Nanobody changes against an SH3b domain-containing protein from Rhizobium

The target is an SH3b domain-containing protein from Rhizobium, and the binder is a nanobody.

Target sequence: MKFRTKIQLTLLAGALATAGPIVGQAAATEYAKTDVVLRSGPSALFPAVGTVLAGSRVHMYGCTKQIRWCDVRVCGRRGWIPSGDVDIEYHRQRMPISTYVHVAEKPAIAVVSFDIDTYWSQNYSQLYFYDEIGNWRTIN

Starting nanobody: QVQLVETGGGLVQPGGSLRLSCTASGFTVSKKTMTWYRQAPGKQRELVAVIHKLTNETNYTDSVRGRFTISRDNTKNMVYLQMNSLKPEDTAVYYCNVNSKKSWGQGTQVTVSS

Predicted complex (target, then binder):
Amino acid sequence: MKFRTKIQLTLLAGALATAGPIVGQAAATEYAKTDVVLRSGPSALFPAVGTVLAGSRVHMYGCTKQIRWCDVRVCGRRGWIPSGDVDIEYHRQRMPISTYVHVAEKPAIAVVSFDIDTYWSQNYSQLYFYDEIGNWRTIN
Amino acid sequence: QVQLVETGGGLVQPGGSLRLSCTASGFTVSKKTMTWYRQAPGKQRELVAVIHKLTNETNYTDSVRGRFTISRDNTKNMVYLQMNSLKPEDTAVYYCNVNSKKSWGQGTQVTVSS
């Protein structure tokens, strides 16, 4: 059988960030809380790569360690939005991430890091700002 | 050779305004993403404003958004930072930069003091 209802083992194998199977066990769905700019990195200084409309369903890969920025995919575009602009629907109630981590029985928000060279090469290699990637390395 | 010269700093009272200028030589400012940084005494240099090549999209750090405006004049090969509603915490040496050039110019001092 193909579904991973008992997910603890899957996190052990997932040294690799996203393919982390644990996200499939969650009873939570993520949405954009407000209209928000999709950024190419976890800061407002990174180039924009799109706009997310309020209420849009997003796929959240995880958030930075201090849960300030979250890595998402929406309408085929990958990028970062502030964690305060993410709502989680849990048991048919929408709530901020900060509430979700306290009320969910087994909250699972993956911690992700940002490696600009890998992230941009995978998602933005054909965008105008890619050849100036060095401007953004100094932010980290 | 690439050179960037910052001018326009000075002493202003809180709430005042200044316009910083960055004169570029050795390259064309319209063809490069241009940045302003600042460094306050005892602090690390921080990126403050960006103007992107081609699109002219601008980005700002949160502490200056709505108060500072980066722009460029392609005919003079210059970049500007218009600084309004200045606060004492804006006191720093301001630098312009291109492609994260590792050598910095002398910068221009901005002091906001009553």
């Amino acid at each position: 059988m193909k579904f991973r209802t008992k997910i603890q083992l899957t996190l052990l194998a997932g040294a690799l960030a996203t393919a982390g199977p644990i996200v499939g066990q969650a009873a939570a769905t993520e949405y954009a809380k407000t209209d928000v700019v999709l950024r190419s990195g976890p800061s407002a200084l990174f180039p924009a790569v799109g706009t997310v409309l309020a209420g849009s369903r997003v796929h959240m890969y995880g958030c930075t360690k201090q849960i300030r920025w979250c890595d998402v995919r929406v309408c085929g575009r990958r990028g970062w939005i502030p964690s305060g602009d993410v709502d989680i629907e849990y048991h048919r109630q929408r709530m901020p991430i900060s509430t979700y981590v306290h009320v969910a029985e087994k909250p699972a928000i993956a911690v992700v890091s940002f490696d600009i060279d890998t992230y941009w090469s995978q998602n933005y290699s054909q965008l105008y700002f890619y050849d100036e990637i060095g401007n953004w390395r100094t932010i980290n | 050779q690439v050179q960037l010269v910052e001018t326009g700093g000075g002493l202003v009272q809180p709430g005042g305004s200044l316009r910083l200028s960055c004169t570029a030589s050795g390259f064309t400012v319209s063809k490069k993403t241009m940045t302003w940084y600042r460094q306050a005494p005892g602090k690390q240099r921080e990126l403050v404003a960006v103007i992107h090549k081609l699109t002219n999209e601008t980005n700002y750090t949160d502490s200056v958004r709505g108060r500072f405006t980066i722009s460029r004049d392609n005919t003079k090969n210059m970049v500007y930072l218009q600084m309004n509603s200045l606060k004492p915490e804006d006191t720093a040496v301001y630098y312009c930069n291109v492609n994260s050039k590792k050598s910095w110019g002398q910068g221009t001092q901005v002091t906001v003091s009553s």

All structures here are computed, and each binding change reflects how a structure prediction model rated that variant's interface; nothing was measured.

1. Step 1 changed T33 in CDR1 and S100 in CDR3 of the starting design, which was the first reference. T33V with S100P: a worse binder, by prediction. In the reference, T33 hydrogen-bonded to the target's E132 through both its backbone and its side chain. S100 used its side chain to hydrogen-bond to the backbone of the target's G134 and N135, rested against G134, and made a backbone hydrogen bond to N135. With both changes in, the model could not place the binder reliably, so there are no new contacts to read. Valine cannot replace threonine's side-chain hydrogen bond, which may be part of the cost, but the pair was tested together and the blame can't be divided. The starting design stayed the reference.

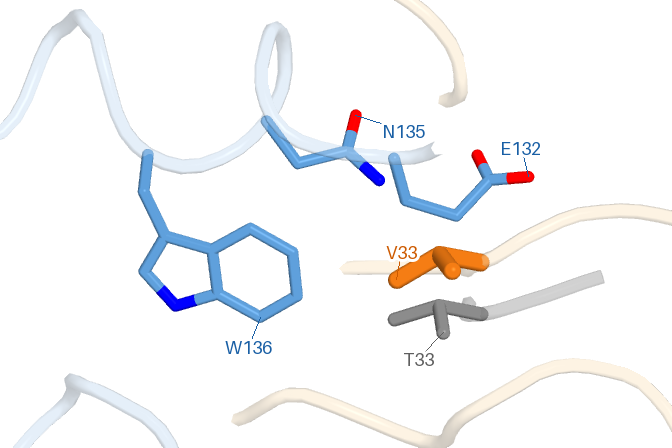
Close-up of T33V, with the old side chain in gray, the new one in orange and the target's E132, N135 and W136 in blue. Throughout, dashed lines are the polar contacts of just the one model drawn; the text goes by what most predictions agree on, which may be fewer bonds.

2. Step 2 took S100 in CDR3 by itself. In our computational screen, S100G was predicted to leave binding about unchanged. Glycine has no side chain, so the hydrogen bonds from the serine side chain to the backbone of G134 and N135 were gone, as was the contact with G134. What survived was the binder's own backbone hydrogen bond to N135. That surviving bond may be why so little changed. With no gain to carry forward, the reference still had S100.

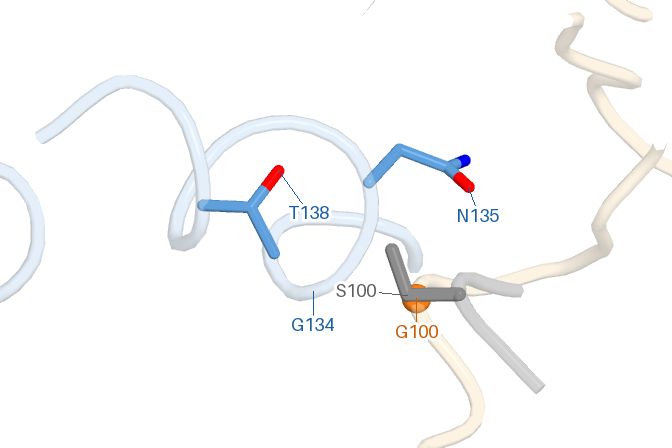
Close-up of S100G beside the target's G134, N135 and T138.

3. In step 3 it was H52S, in CDR2, that was evaluated, and the result was predicted to be a tighter binder than the reference. H52 had been in contact with the target's P47, Y128 and W136, with a hydrogen bond to Y128. The much smaller S52 let go of P47 and W136 but kept both the hydrogen bond and the contact with Y128. Nearby, the binder's T55 picked up a hydrogen bond to Y128, while framework residue Y37 lost its bond to T138. One plausible reading is that a smaller side chain let this part of CDR2 settle better against Y128. H52S was carried forward into the reference.

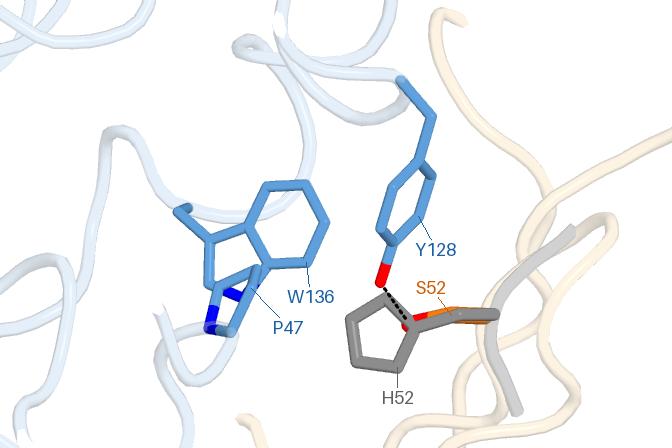
Close-up of H52S beside the target's P47, Y128 and W136.

4. Step 4 moved to N59, near the end of CDR2. N59S: a much worse binder, by prediction. In the reference, N59 hydrogen-bonded to the target's R39 and lay against L45, so it served a polar neighbor and a greasy one at once. The model gave no dependable placement for the S59 variant. Serine is polar too, but it is shorter than asparagine, and it may not have been able to cover both neighbors. The reference kept N59.

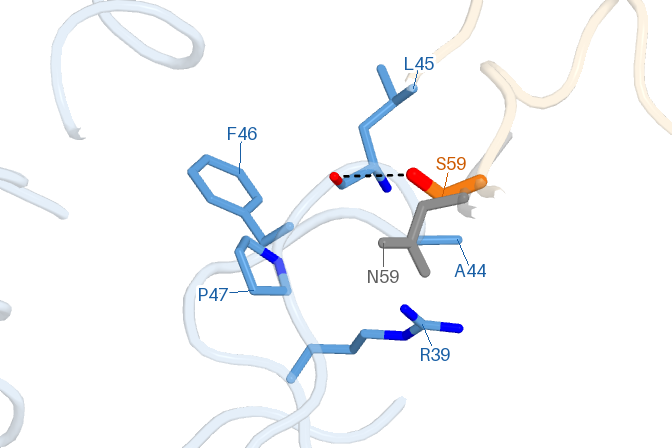
Close-up of N59S beside the target's R39, A44, L45, F46 and P47.

5. Step 5 went back to S100 in CDR3, now in the reference that carried S52. In our computational screen, S100G was predicted to weaken binding badly this time. The contacts don't explain it: in this reference S100 had no lasting contact with the target, so there was no interaction to lose, and the variant's own pose was too uncertain to interpret. Glycine does make a backbone more flexible, which might matter in a CDR3 loop, but that is a guess, and the same change had cost next to nothing in step 2. S100 stayed.

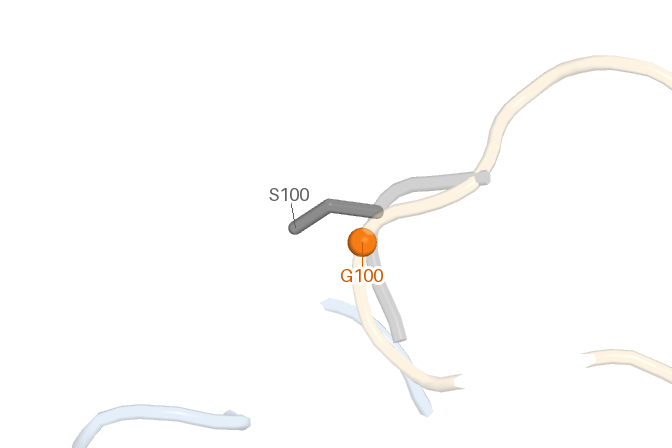
Close-up of S100G, with the variant laid onto the earlier design's pose and no target residue near enough to be drawn.

6. In step 6 it was T33K, in CDR1, that was evaluated, and the outcome was predicted to be a far looser binder than the reference. T33 was hydrogen-bonded to E132 through backbone and side chain, and it also touched W136. On charge alone, a lysine facing the target's glutamate looks attractive. The model nevertheless lost any trustworthy pose. Lysine is much longer than threonine, so it may simply not have fitted where the small residue sat. T33 was retained.

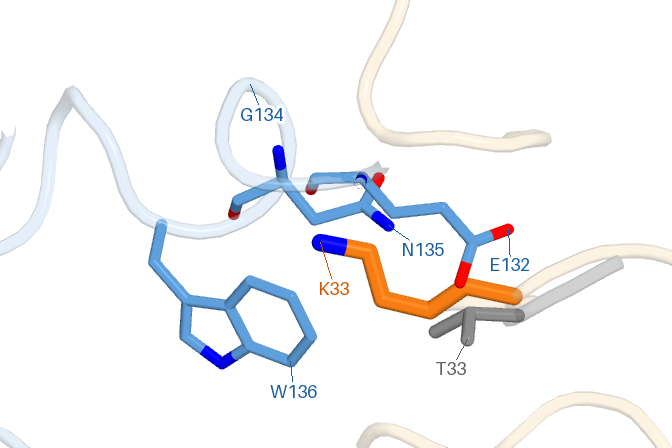
Close-up of T33K, with the variant laid onto the earlier design's pose, beside the target's E132, G134, N135 and W136.

7. Step 7 returned to position 52 in CDR2, where the reference now had serine. S52W: a much worse binder, by prediction. S52 was hydrogen-bonded to Y128 and in contact with it. Tryptophan offers a large aromatic surface, and Y128, F129 and W136 of the target are aromatic as well, but no reliable pose came out. The likeliest simple reason is bulk, since tryptophan is far larger than serine. S52 remained in the reference.

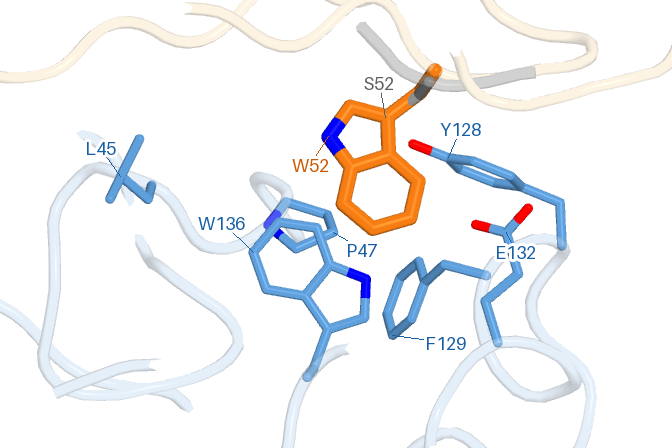
Close-up of S52W beside the target's L45, P47, Y128, F129, E132 and W136.

8. Step 8 combined K31T in CDR1 with T55I in CDR2. In our computational screen, the pair was predicted to strengthen binding by a large margin. Position 31 had no lasting contact with the target before or after. T55 had both hydrogen-bonded to Y128 and rested against it; I55 gave up the hydrogen bond and kept the contact. Isoleucine is larger and more nonpolar than threonine, which may suit the face of an aromatic residue. Still, the two changes were never tried apart, so the gain belongs to the pair. Both were carried forward.

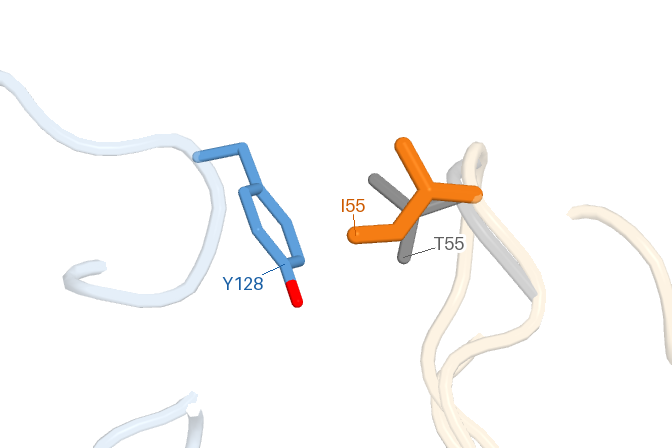
Close-up of T55I beside the target's Y128.

9. In step 9 it was S100G once more, now in the reference with T31 and I55, and it was predicted to be a looser binder than that reference. Here S100 had a side-chain hydrogen bond to the backbone of G134, plus a backbone hydrogen bond to N135. Glycine kept only the second. The missing side-chain bond could account for the drop, though a similar loss had made little difference in step 2, so the value of this serine seems to depend on the rest of the design. S100 stayed in place.

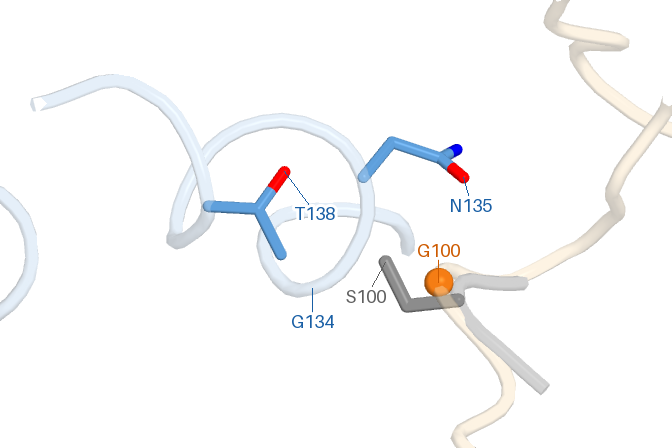
Close-up of S100G beside the target's G134, N135 and T138.

10. Step 10 paired T33Y in CDR1 with L54I in CDR2. T33Y with L54I: a much worse binder, by prediction. T33 still had its two hydrogen bonds to E132 and its contact with W136, while L54 lay against Y128. No clear pose emerged for the double variant. Tyrosine keeps a hydroxyl but is much bulkier than threonine, whereas leucine to isoleucine is a mild swap in size and polarity. That makes T33Y the natural suspect, but nothing here separates the two. The reference was unchanged.

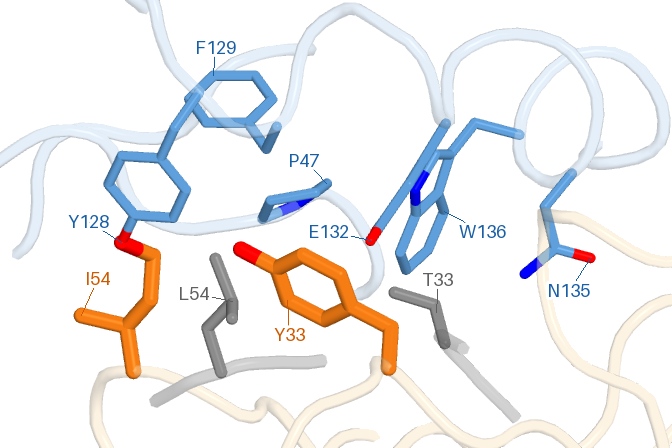
Close-up of T33Y and L54I beside the target's P47, Y128, F129, E132, N135 and W136.

11. Step 11 tried an acid at position 33. In our computational screen, T33D was predicted to weaken binding severely. Aspartate is close to threonine in size, but it carries a negative charge, and the residue it would face on the target, E132, is negative too. Repulsion between them is a reasonable inference, although the model offered no firm pose in which to check it. T33, with its hydrogen bonds to E132 and its contact with W136, was kept.

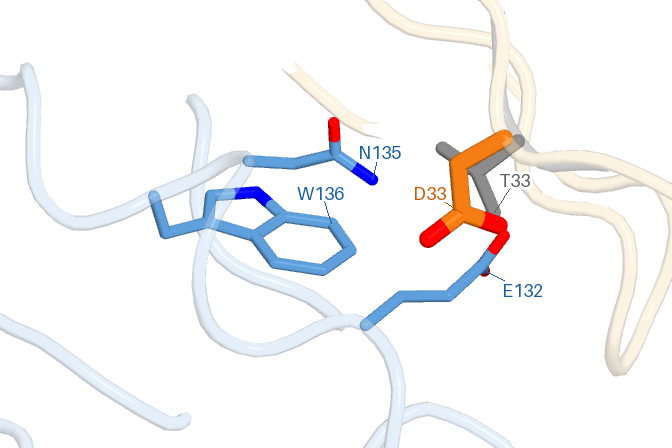
Close-up of T33D, with the variant laid onto the earlier design's pose, beside the target's E132, N135 and W136.

12. In step 12 it was S52M, in CDR2, that was evaluated, and it was predicted to be a tighter binder than the reference. By this point S52 was only resting against Y128. M52 reached P47, Y128, F129 and W136, and the neighboring K53 gained a side-chain hydrogen bond to the backbone of Y128. Methionine is nonpolar and flexible, so it probably suits this greasy, largely aromatic patch, and it is slimmer than the tryptophan of step 7. S52M went into the reference.

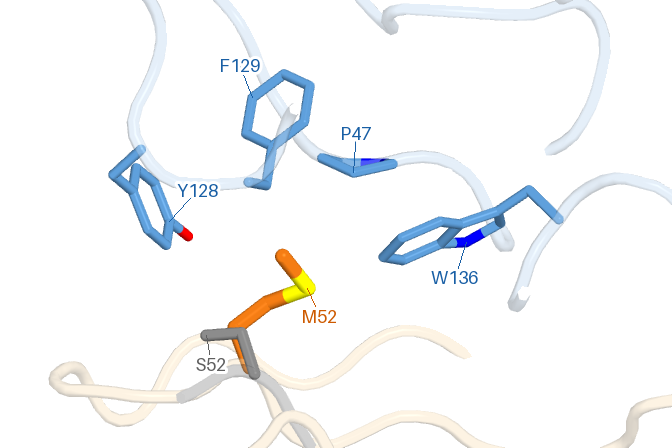
Close-up of S52M beside the target's P47, Y128, F129 and W136.

13. Step 13 combined V50M and K53H, both in CDR2. V50M with K53H: a far worse binder, by prediction. V50 made only slight contact with the target's L45 and W136. K53 was much busier, with a salt bridge to D131, a side-chain hydrogen bond to the backbone of Y128, and contact with Y128 and E132. Histidine is shorter than lysine and often uncharged, so it may hold D131 less well. The model found no convincing pose, however, and the two changes can't be told apart. Neither was kept.

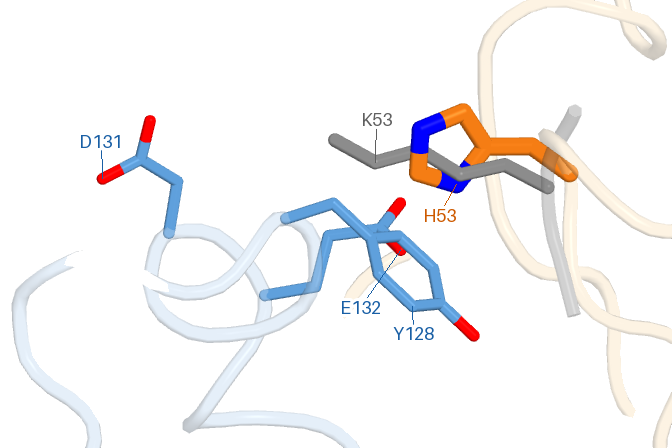
Close-up of K53H beside the target's Y128, D131 and E132.

14. Step 14 tested K53 alone. In our computational screen, K53R was predicted to leave binding about unchanged. R53 kept everything the lysine had done, namely the hydrogen bond to the backbone of Y128, the contact with Y128 and E132, and the salt bridge to D131, and it added a salt bridge to E132. Both side chains are long and positively charged, which probably explains why they were interchangeable. The extra salt bridge brought no clear predicted benefit, and the reference kept K53.

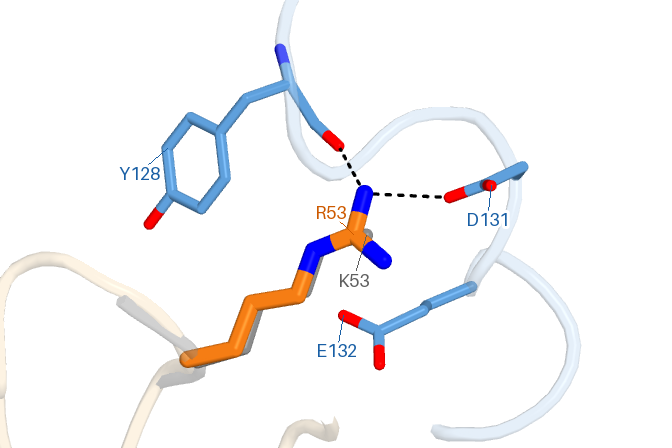
Close-up of K53R beside the target's Y128, D131 and E132.

15. In step 15 it was E57Y, in CDR2, that was evaluated, and it was predicted to be a much looser binder than the reference. The side chain of E57 hydrogen-bonded to the backbone of the target's A48. Y57 had no lasting contact with the target at all. Tyrosine is larger and uncharged, and it evidently did not take over the glutamate's role in the model; losing that bond is the likely reason for the drop. E57 stayed.

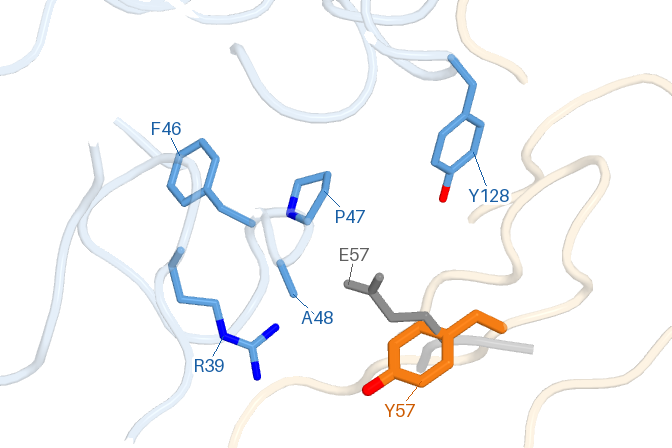
Close-up of E57Y beside the target's R39, F46, P47, A48 and Y128.

16. Step 16 combined T33K in CDR1 with K53S in CDR2. T33K with K53S: a much worse binder, by prediction. The first change put a long, charged residue where T33 had bonded to E132 and touched W136. The second removed the positive charge that paired with D131. The pose was again too uncertain to read. T33K had already done badly alone in step 6, against an earlier reference, so this result says little about K53S by itself. Neither was carried forward.

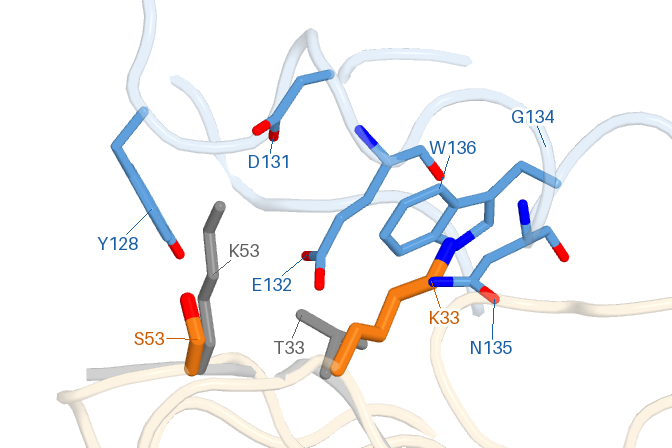
Close-up of K53S and T33K, with the variant laid onto the earlier design's pose, beside the target's Y128, D131, E132, G134, N135 and W136.

17. Step 17 tried T33V without a partner. In our computational screen, T33V was predicted to weaken binding by a wide margin. This time the contacts could be read. V33 kept the backbone hydrogen bond to E132 and lay against E132, N135 and W136, so the one thing missing was the side-chain hydrogen bond to E132. Valine is nearly the same size as threonine but nonpolar, which suggests that this polar contact matters. The reference kept T33.

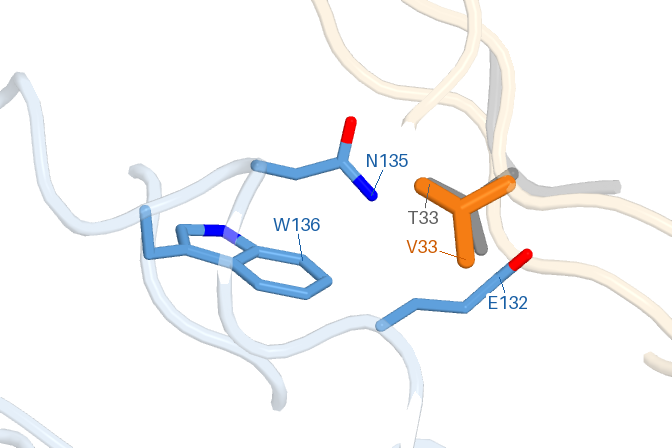
Close-up of T33V beside the target's E132, N135 and W136.

The best design overall was therefore the one from step 12, which carries K31T, H52M and T55I relative to the start and is predicted to bind far better than the starting nanobody.

Final nanobody: QVQLVETGGGLVQPGGSLRLSCTASGFTVSTKTMTWYRQAPGKQRELVAVIMKLINETNYTDSVRGRFTISRDNTKNMVYLQMNSLKPEDTAVYYCNVNSKKSWGQGTQVTVSS

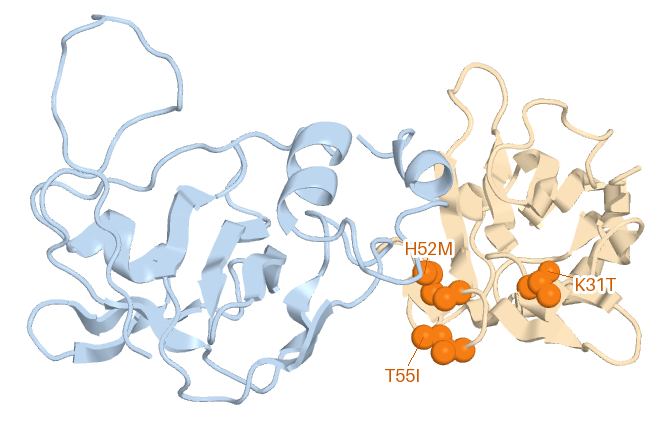
The whole final complex, with the target in pale blue, the binder in pale orange, and the side chains that differ from the start as orange spheres.

What does this target want from a binder? The predictions favor a CDR2 that is nonpolar in the middle and polar around it. Position 52 faces P47, Y128, F129 and W136, and a slim, flexible, nonpolar side chain did best there: methionine beat serine, serine beat histidine, and tryptophan was probably too bulky. Isoleucine at 55 looks suitable against Y128, with the caveat that it arrived together with K31T. Position 53 favors a long, positive side chain near D131 and E132, and lysine and arginine were equivalent; the shorter replacements were only tried alongside other changes. E57 and N59 are best left alone, the first for its bond to the backbone of A48, the second for R39 and L45.

In CDR1, position 33 favors a small, uncharged residue that can hydrogen-bond to E132. Valine, lysine and aspartate each lowered predicted binding when tried alone, and tyrosine did so in a pair. In CDR3, S100 is the safer choice, because glycine ranged from harmless to very costly depending on the design around it. The final model also shows L47 against L45 and I139, D62 in a salt bridge with R68, and N99 against E132 and N135. None of those was varied, so their importance is still open.